Engineer: The target is a cohesin domain-containing protein from Teredinibacter: MKKIHVIQLVSALLLAAHLTSANAITIDILPTEQTVLLGDQVGVDIWVSDLGDNFALGDFDFDLAFDSSIISFDSVSFGSGLGESWQDYSATDGLLNLNELSWETAGSLLTNQAMNFSLATILFNTEAIGSTQVSFSTVWALGDQWGNPFDFTTSDGTINVIGGVNPVPLPGSLPLMLSGLIAAGFVRYKKQLLSRFK

The starting minibinder is: MSLEEAREDIRRQLAEGYAEYTGEPAETVLTISNDILEQLLAFFKHMVEGRPGLSIESVKEDDNPFMRALAEGYSQLMAALAAQ

Structure prediction before any mutation:
Amino acid sequence: MKKIHVIQLVSALLLAAHLTSANAITIDILPTEQTVLLGDQVGVDIWVSDLGDNFALGDFDFDLAFDSSIISFDSVSFGSGLGESWQDYSATDGLLNLNELSWETAGSLLTNQAMNFSLATILFNTEAIGSTQVSFSTVWALGDQWGNPFDFTTSDGTINVIGGVNPVPLPGSLPLMLSGLIAAGFVRYKKQLLSRFK
Amino acid sequence: MSLEEAREDIRRQLAEGYAEYTGEPAETVLTISNDILEQLLAFFKHMVEGRPGLSIESVKEDDNPFMRALAEGYSQLMAALAAQ
Repeated sequence: MKKIHVIQLVSALLLAAHLTSANAITIDILPTEQTVLLGDQVGVDIWVSDLGDNFALGDFDFDLAFDSSIISFDSVSFGSGLGESWQDYSATDGLLNLNELSWETAGSLLTNQAMNFSLATILFNTEAIGSTQVSFSTVWALGDQWGNPFDFTTSDGTINVIGGVNPVPLPGSLPLMLSGLIAAGFVRYKKQLLSRFK
Repeated sequence: MSLEEAREDIRRQLAEGYAEYTGEPAETVLTISNDILEQLLAFFKHMVEGRPGLSIESVKEDDNPFMRALAEGYSQLMAALAAQ
């Protein structure tokens, strides 16, 4: 009886310690919903938030799914939040993998990384009238400054492709990011990094 | 092989794999600090652990020469640390 009570008490204390939760980080596809004309390019931003004061993002690896009959992948520009890094992507019909490994120290990431920032901006071509989500089909890894996994939540985006109507204005930050991608020409260098694994 | 010799060999292999895959010079890879090298390999291990059916050994046969260099480098570092 006394041994069992001590074991139960210690287990309850360990369980209570596990219930002191930190906020989960979130990764979102922005804008949450947008409408564009067939024949236009459309962009989304992958946004991380809620990192908090004591954590930084050190690595990520995830798959995005979309309806390839509605939109097709054109290009990706990775953000600078992981600093110097290895960046790679691979695209097949309706599936895009993005991954990044920082080359920064934990101290540098903690000092320099914002608590909320863009992981990547993705451009799609419109292929047909219709609606598609851009969704996180699998999150393989989201690691902190030491490679320890985060708890996380995700939010998908919706793209509506239409014809013969007035264009819907994009959010102000998205047109700026899209013009930066085109001007920089950076995506050409990243196409050589198409697949992490076969 | 000493730990520092292993680290220099790993840097060289990573730089070769990076340049082969990207077509870009890898001068920065040759000069990364020991701390950055070890963190890069830790991030790589974390990504491998996230993928079911993937292992350090299986990535040594990846088509991407930088991924092969990361996998070989991880094993070399672990072997060098164990020998200390």

Analyst: All structures and effects here are model predictions, untested by experiment.

Engineer: What happens when binder Phe43 goes to Arg?

Analyst: Predicted affinity is much higher. Phe43, on helix 3, lies against target Gly58, Asp59, Ser102 and the Gln145 to Gly147 loop. Arg stays beside Gly58 and Asp59 and adds hydrogen bonds to the backbone of target Ser102, Glu104 and Gln145. A phenyl ring cannot make these bonds, which probably explains the gain. This mutant becomes the parent sequence.

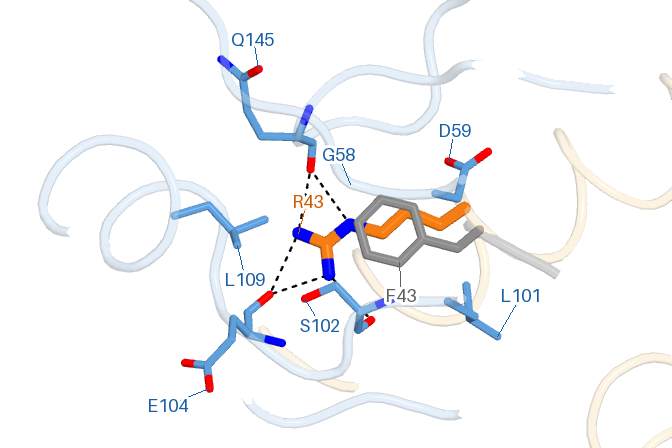
Phe43 to Arg near target Asp59, Ser102, Glu104 and Gln145, with the old side chain gray, the new one orange and target residues blue. These views use one predicted model apiece and draw its polar contacts as dashes; only those that persist from model to model count as bonds in the text.

Engineer: How about Tyr18 to Met with Tyr21 to Ala, in binder helix 1?

Analyst: The pair is predicted to strengthen binding. Both tyrosines rest on target Trp86. Ala21 only grazes it, but Met18 reaches both Trp86 and target Trp103, and binder Ile32 also meets Trp103. Flexible methionine may fit these rings better, though the mutations' effects cannot be separated. Both join the parent sequence.

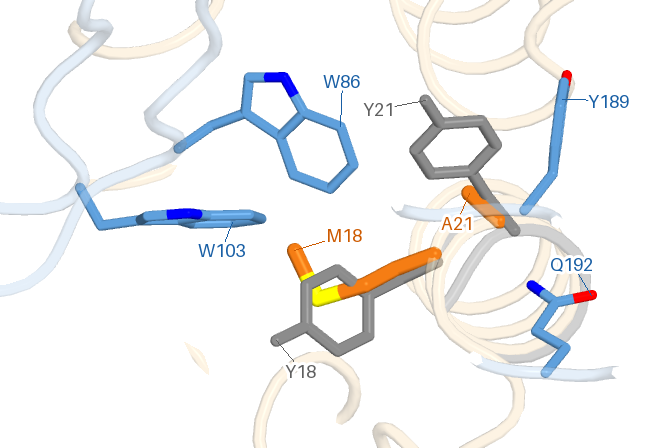
Tyr18 to Met and Tyr21 to Ala near target Trp86 and Trp103, with the old binder overlaid on the new pose.

Engineer: And binder Arg43 to Tyr with His46 to Thr?

Analyst: Predicted affinity is much lower, so the parent sequence stays. The mutant cannot be placed reliably, leaving its contacts unknown. Plausibly it misses Arg43's backbone bonds and the hydrogen bond from His46 to target Asp59.

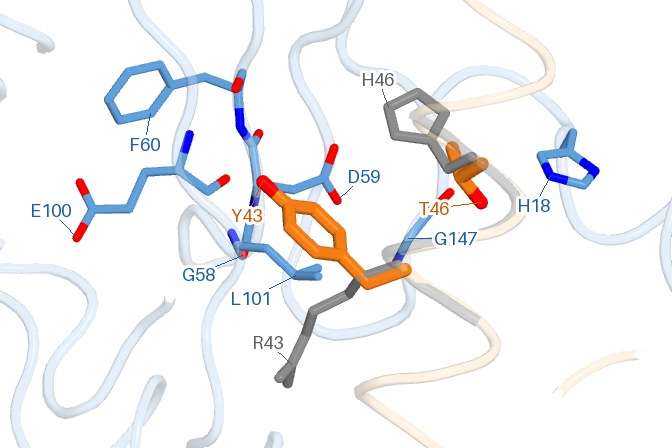
Arg43 to Tyr and His46 to Thr, overlaid on the parent pose near target Gly58, Asp59 and Gly147.

Engineer: What do binder Met47 to Gly and Asp63 to Glu do?

Analyst: They are predicted to weaken binding greatly and are dropped. Met47 covers target Asp59, Asn99, Glu100 and Leu101, whereas glycine hardly reaches the surface, and the binder shifts. Binder loop position 63 has no steady contact either way, so lost packing and a floppier helix 3 are the likelier causes.

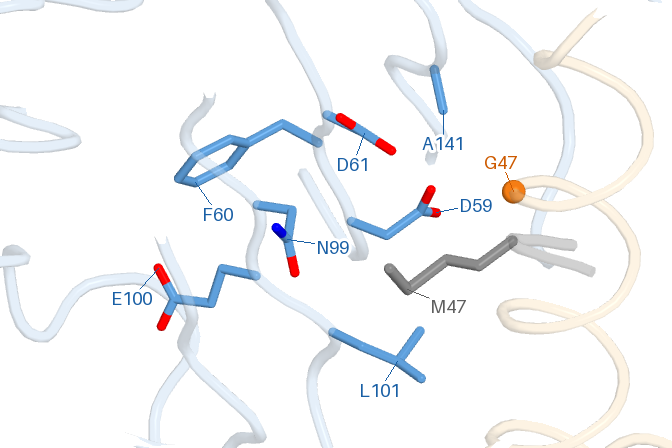
Met47 to Gly near target Asp59, Asn99, Glu100 and Leu101.

Engineer: What about binder Arg43 to Leu with Met78 to Leu?

Analyst: Predicted affinity falls sharply, and neither is kept. No dependable pose emerges. Met78, in helix 5, has no lasting target contact in the parent, so suspicion falls on Leu43, whose side chain cannot donate hydrogen bonds.

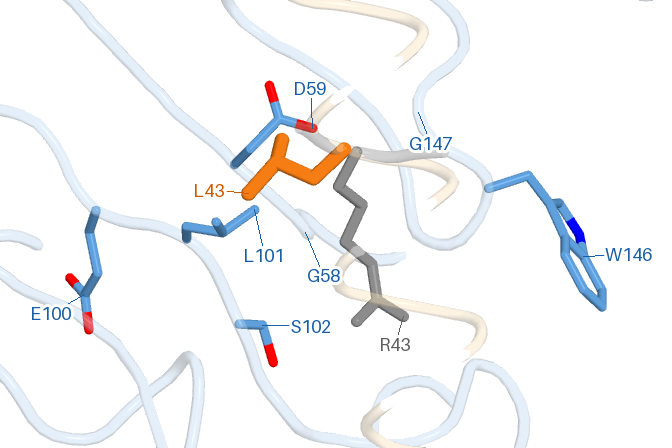
Arg43 to Leu, overlaid on the parent pose near target Gly58, Asp59 and Ser102.

Engineer: And binder Arg43 to Ser with Glu49 to Asp?

Analyst: This mutant has much lower predicted affinity and is set aside. Serine is polar but apparently too short: it only brushes target Asp59 and Leu101, and arginine's backbone bonds vanish. Binder position 49 has no stable contact before or after.

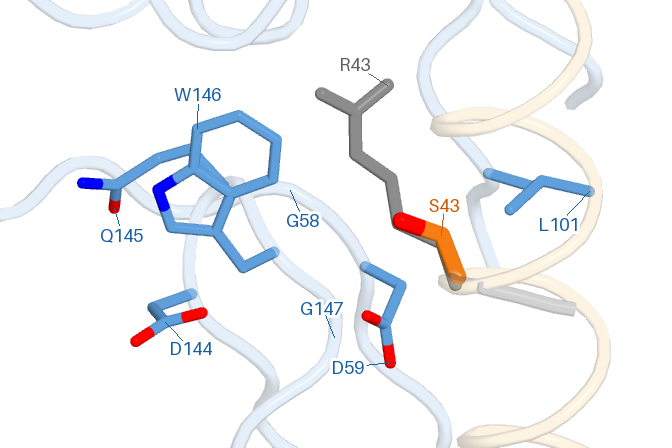
Arg43 to Ser near target Asp59, Leu101, Asp144 and Gly147.

Engineer: How does binder Gln39 to Val with Arg43 to Lys fare?

Analyst: It is predicted to weaken binding, so the parent sequence stands. Val39 still touches target Trp146 but loses glutamine's hydrogen bond to the backbone of target Ala106. Lys43 bonds to the target backbone at Ser102 and Glu104 but misses Gln145, suggesting it only partly replaces arginine's broader tip. Either loss could matter.

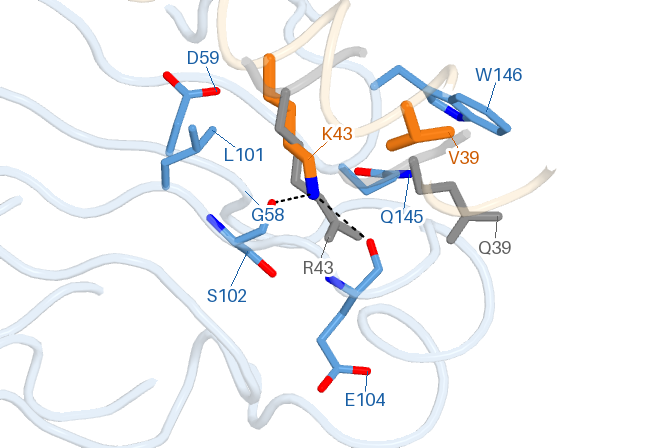
Gln39 to Val and Arg43 to Lys near target Ser102, Glu104, Gln145 and Trp146.

Engineer: What about Phe66 to Glu, in binder helix 5?

Analyst: Predicted affinity is lower, and Phe66 stays. Its ring sits against target Trp86 and Trp103. Glutamate keeps Trp86 and forms a salt bridge with target Lys191, but loses Trp103 as the binder moves. The new charge pair seemingly cannot repay the lost aromatic packing.

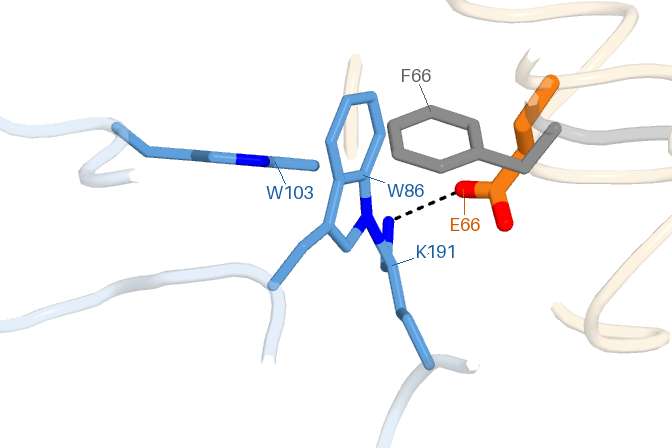
Phe66 to Glu near target Trp86, Trp103 and Lys191.

Engineer: And binder Ala21 to Tyr with His46 to Glu?

Analyst: Together they are predicted to weaken binding severely, and neither carries forward. Tyr21 regains fuller contact with target Trp86. Glu46, however, replaces histidine's hydrogen bond to target Asp59 with a nearby negative charge. That repulsion is the likelier cause.

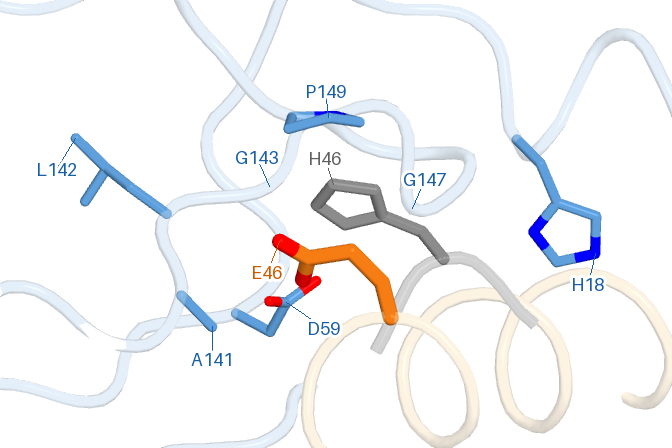
His46 to Glu near target Asp59, Ala141 and Gly147.

Engineer: What comes of binder Arg43 to Lys with Leu70 to Asp?

Analyst: Predicted affinity is far lower, leaving the parent sequence unchanged. Of arginine's backbone bonds, lysine retains only that to target Glu104. Binder position 70, in helix 5, skims target Leu101 either way. The drop exceeds that of the earlier lysine mutant, so a charge in this greasy spot may add a penalty.

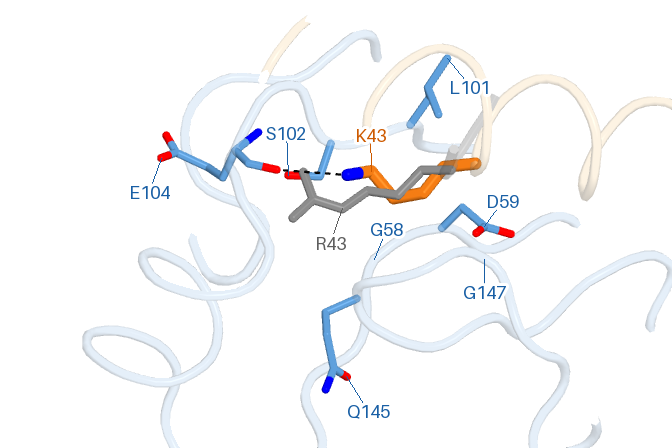
Arg43 to Lys near target Ser102, Glu104 and Gln145.

Engineer: How about binder Arg43 to Asn with Tyr74 to Ile?

Analyst: The pair is predicted to weaken binding greatly and is discarded. Asn43 hydrogen-bonds to target Asp59 and the backbone of Asp144 and Gly147 in a shifted pose, giving up arginine's backbone partners. Binder position 74 has no steady contact in either form. Where the bonds land seems to matter.

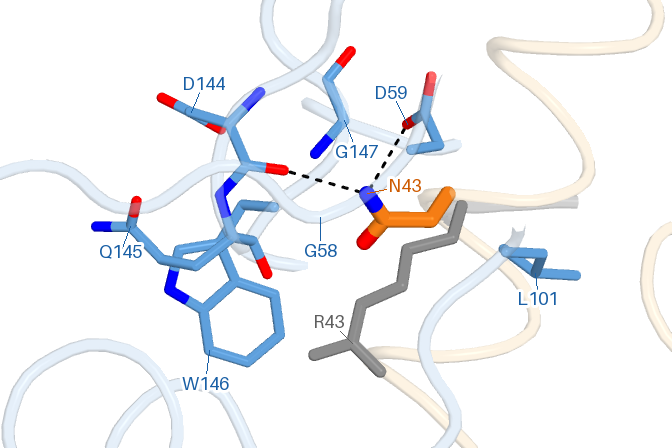
Arg43 to Asn near target Asp59, Asp144 and Gly147, with the old binder overlaid on the new pose.

Engineer: And binder Arg51 to Trp with Leu70 to Val?

Analyst: Predicted affinity drops steeply, so both are left out. In the parent, loop residue Arg51 forms a salt bridge with target Asp61 and leans on Trp140, while Leu70 hardly meets the target. The mutant has no trustworthy pose, but tryptophan cannot supply that charge pair, a plausible reason.

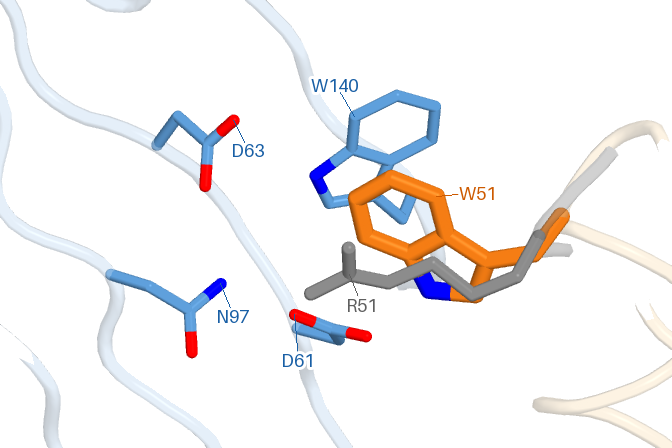
Arg51 to Trp, overlaid on the parent pose near target Asp61 and Trp140.

Engineer: What do binder Phe44 to Leu and His46 to Arg give?

Analyst: Much lower predicted affinity, so the parent sequence holds. Leu44 meets target Leu101 more fully than phenylalanine does. Arg46 trades the hydrogen bond to target Asp59 for one to the backbone of Gly147. The binder shifts and loses some packing on target Trp103. Arginine may be too long here, despite its complementary charge.

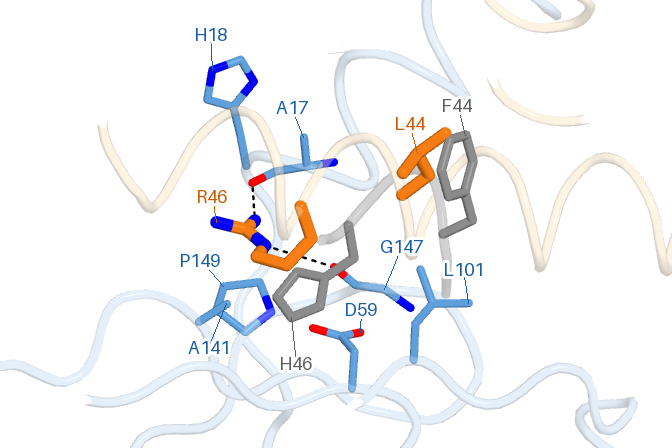
Phe44 to Leu and His46 to Arg near target Asp59, Leu101 and Gly147.

Engineer: What about binder Val29 to Leu with Ile36 to Ala?

Analyst: They are predicted to strengthen binding, and both enter the parent sequence. Position 29, in helix 2, keeps its contact with target Trp103, while Ala36, in helix 3, largely gives up isoleucine's packing on target Trp103 and Thr105. Binder Met47 gains target Asp61 and binder Asn64 gains target Trp86, but binder Ile32 and Phe66 lose Trp103. These mixed changes do not clearly explain the gain.

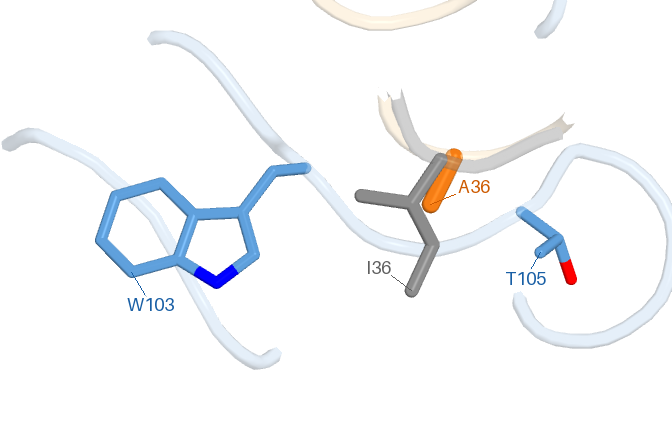
Ile36 to Ala near target Trp103 and Thr105.

Engineer: And binder Met47 to Gln?

Analyst: Predicted affinity is about the same, so Met47 stays. Glutamine still lies on target Asp59 and Leu101, and exchanges packing on Asp61 and Asn99 for hydrogen bonds to the target backbone at Phe60 and Glu100. The trade appears even.

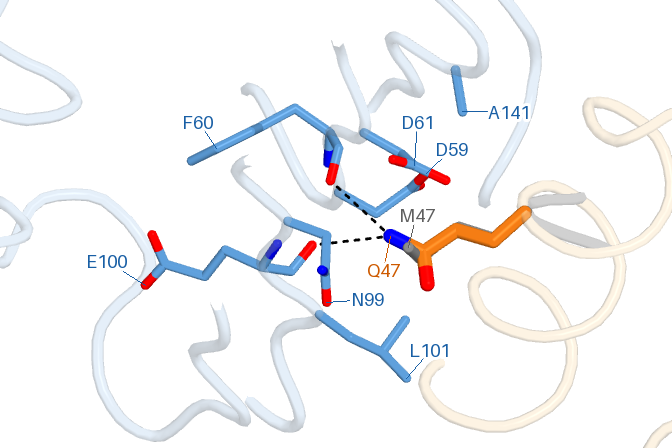
Met47 to Gln near target Asp59, Phe60, Glu100 and Leu101, with the old binder overlaid on the new pose.

Engineer: Which sequence ranks best overall?

Analyst: The one combining Tyr18 to Met, Tyr21 to Ala, Val29 to Leu, Ile36 to Ala and Phe43 to Arg. Its interface is confidently modelled, and its predicted affinity is far higher than at the start. It reads: MSLEEAREDIRRQLAEGMAEATGEPAETLLTISNDALEQLLARFKHMVEGRPGLSIESVKEDDNPFMRALAEGYSQLMAALAAQ

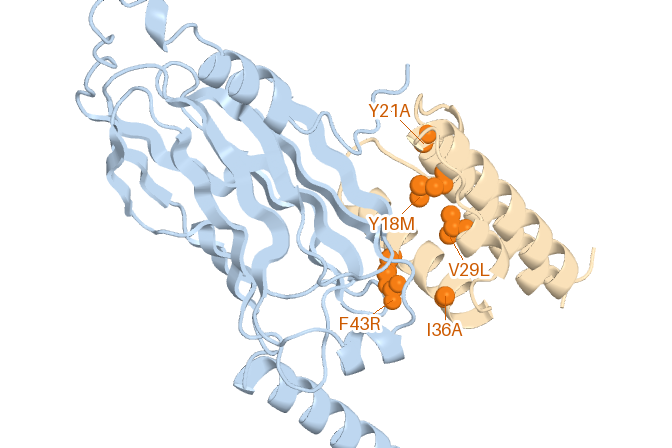
The final complex, with the target pale blue, the binder pale orange and side chains that differ from the start as orange spheres.

Engineer: So what does this target want from a binder?

Analyst: The predictions favor well-placed polar groups along binder helix 3. Above all, that means arginine at 43, reaching the backbone of target Ser102, Glu104 and Gln145. They also favor binder His46 beside target Asp59, Gln39 by the backbone of target Ala106, and loop Arg51 against target Asp61, although those preferences rest on paired mutations. Binder position 47 suits a long side chain, either Met or Gln.

Around target Trp86 and Trp103, the predictions favor hydrophobic packing from binder Met18, Leu29 and Phe66, with alanine sufficing at 21 and 36 in these combinations. They argue against replacing Arg43, even with lysine, against glycine at 47, and against acidic side chains at binder positions 46, 66 and possibly 70.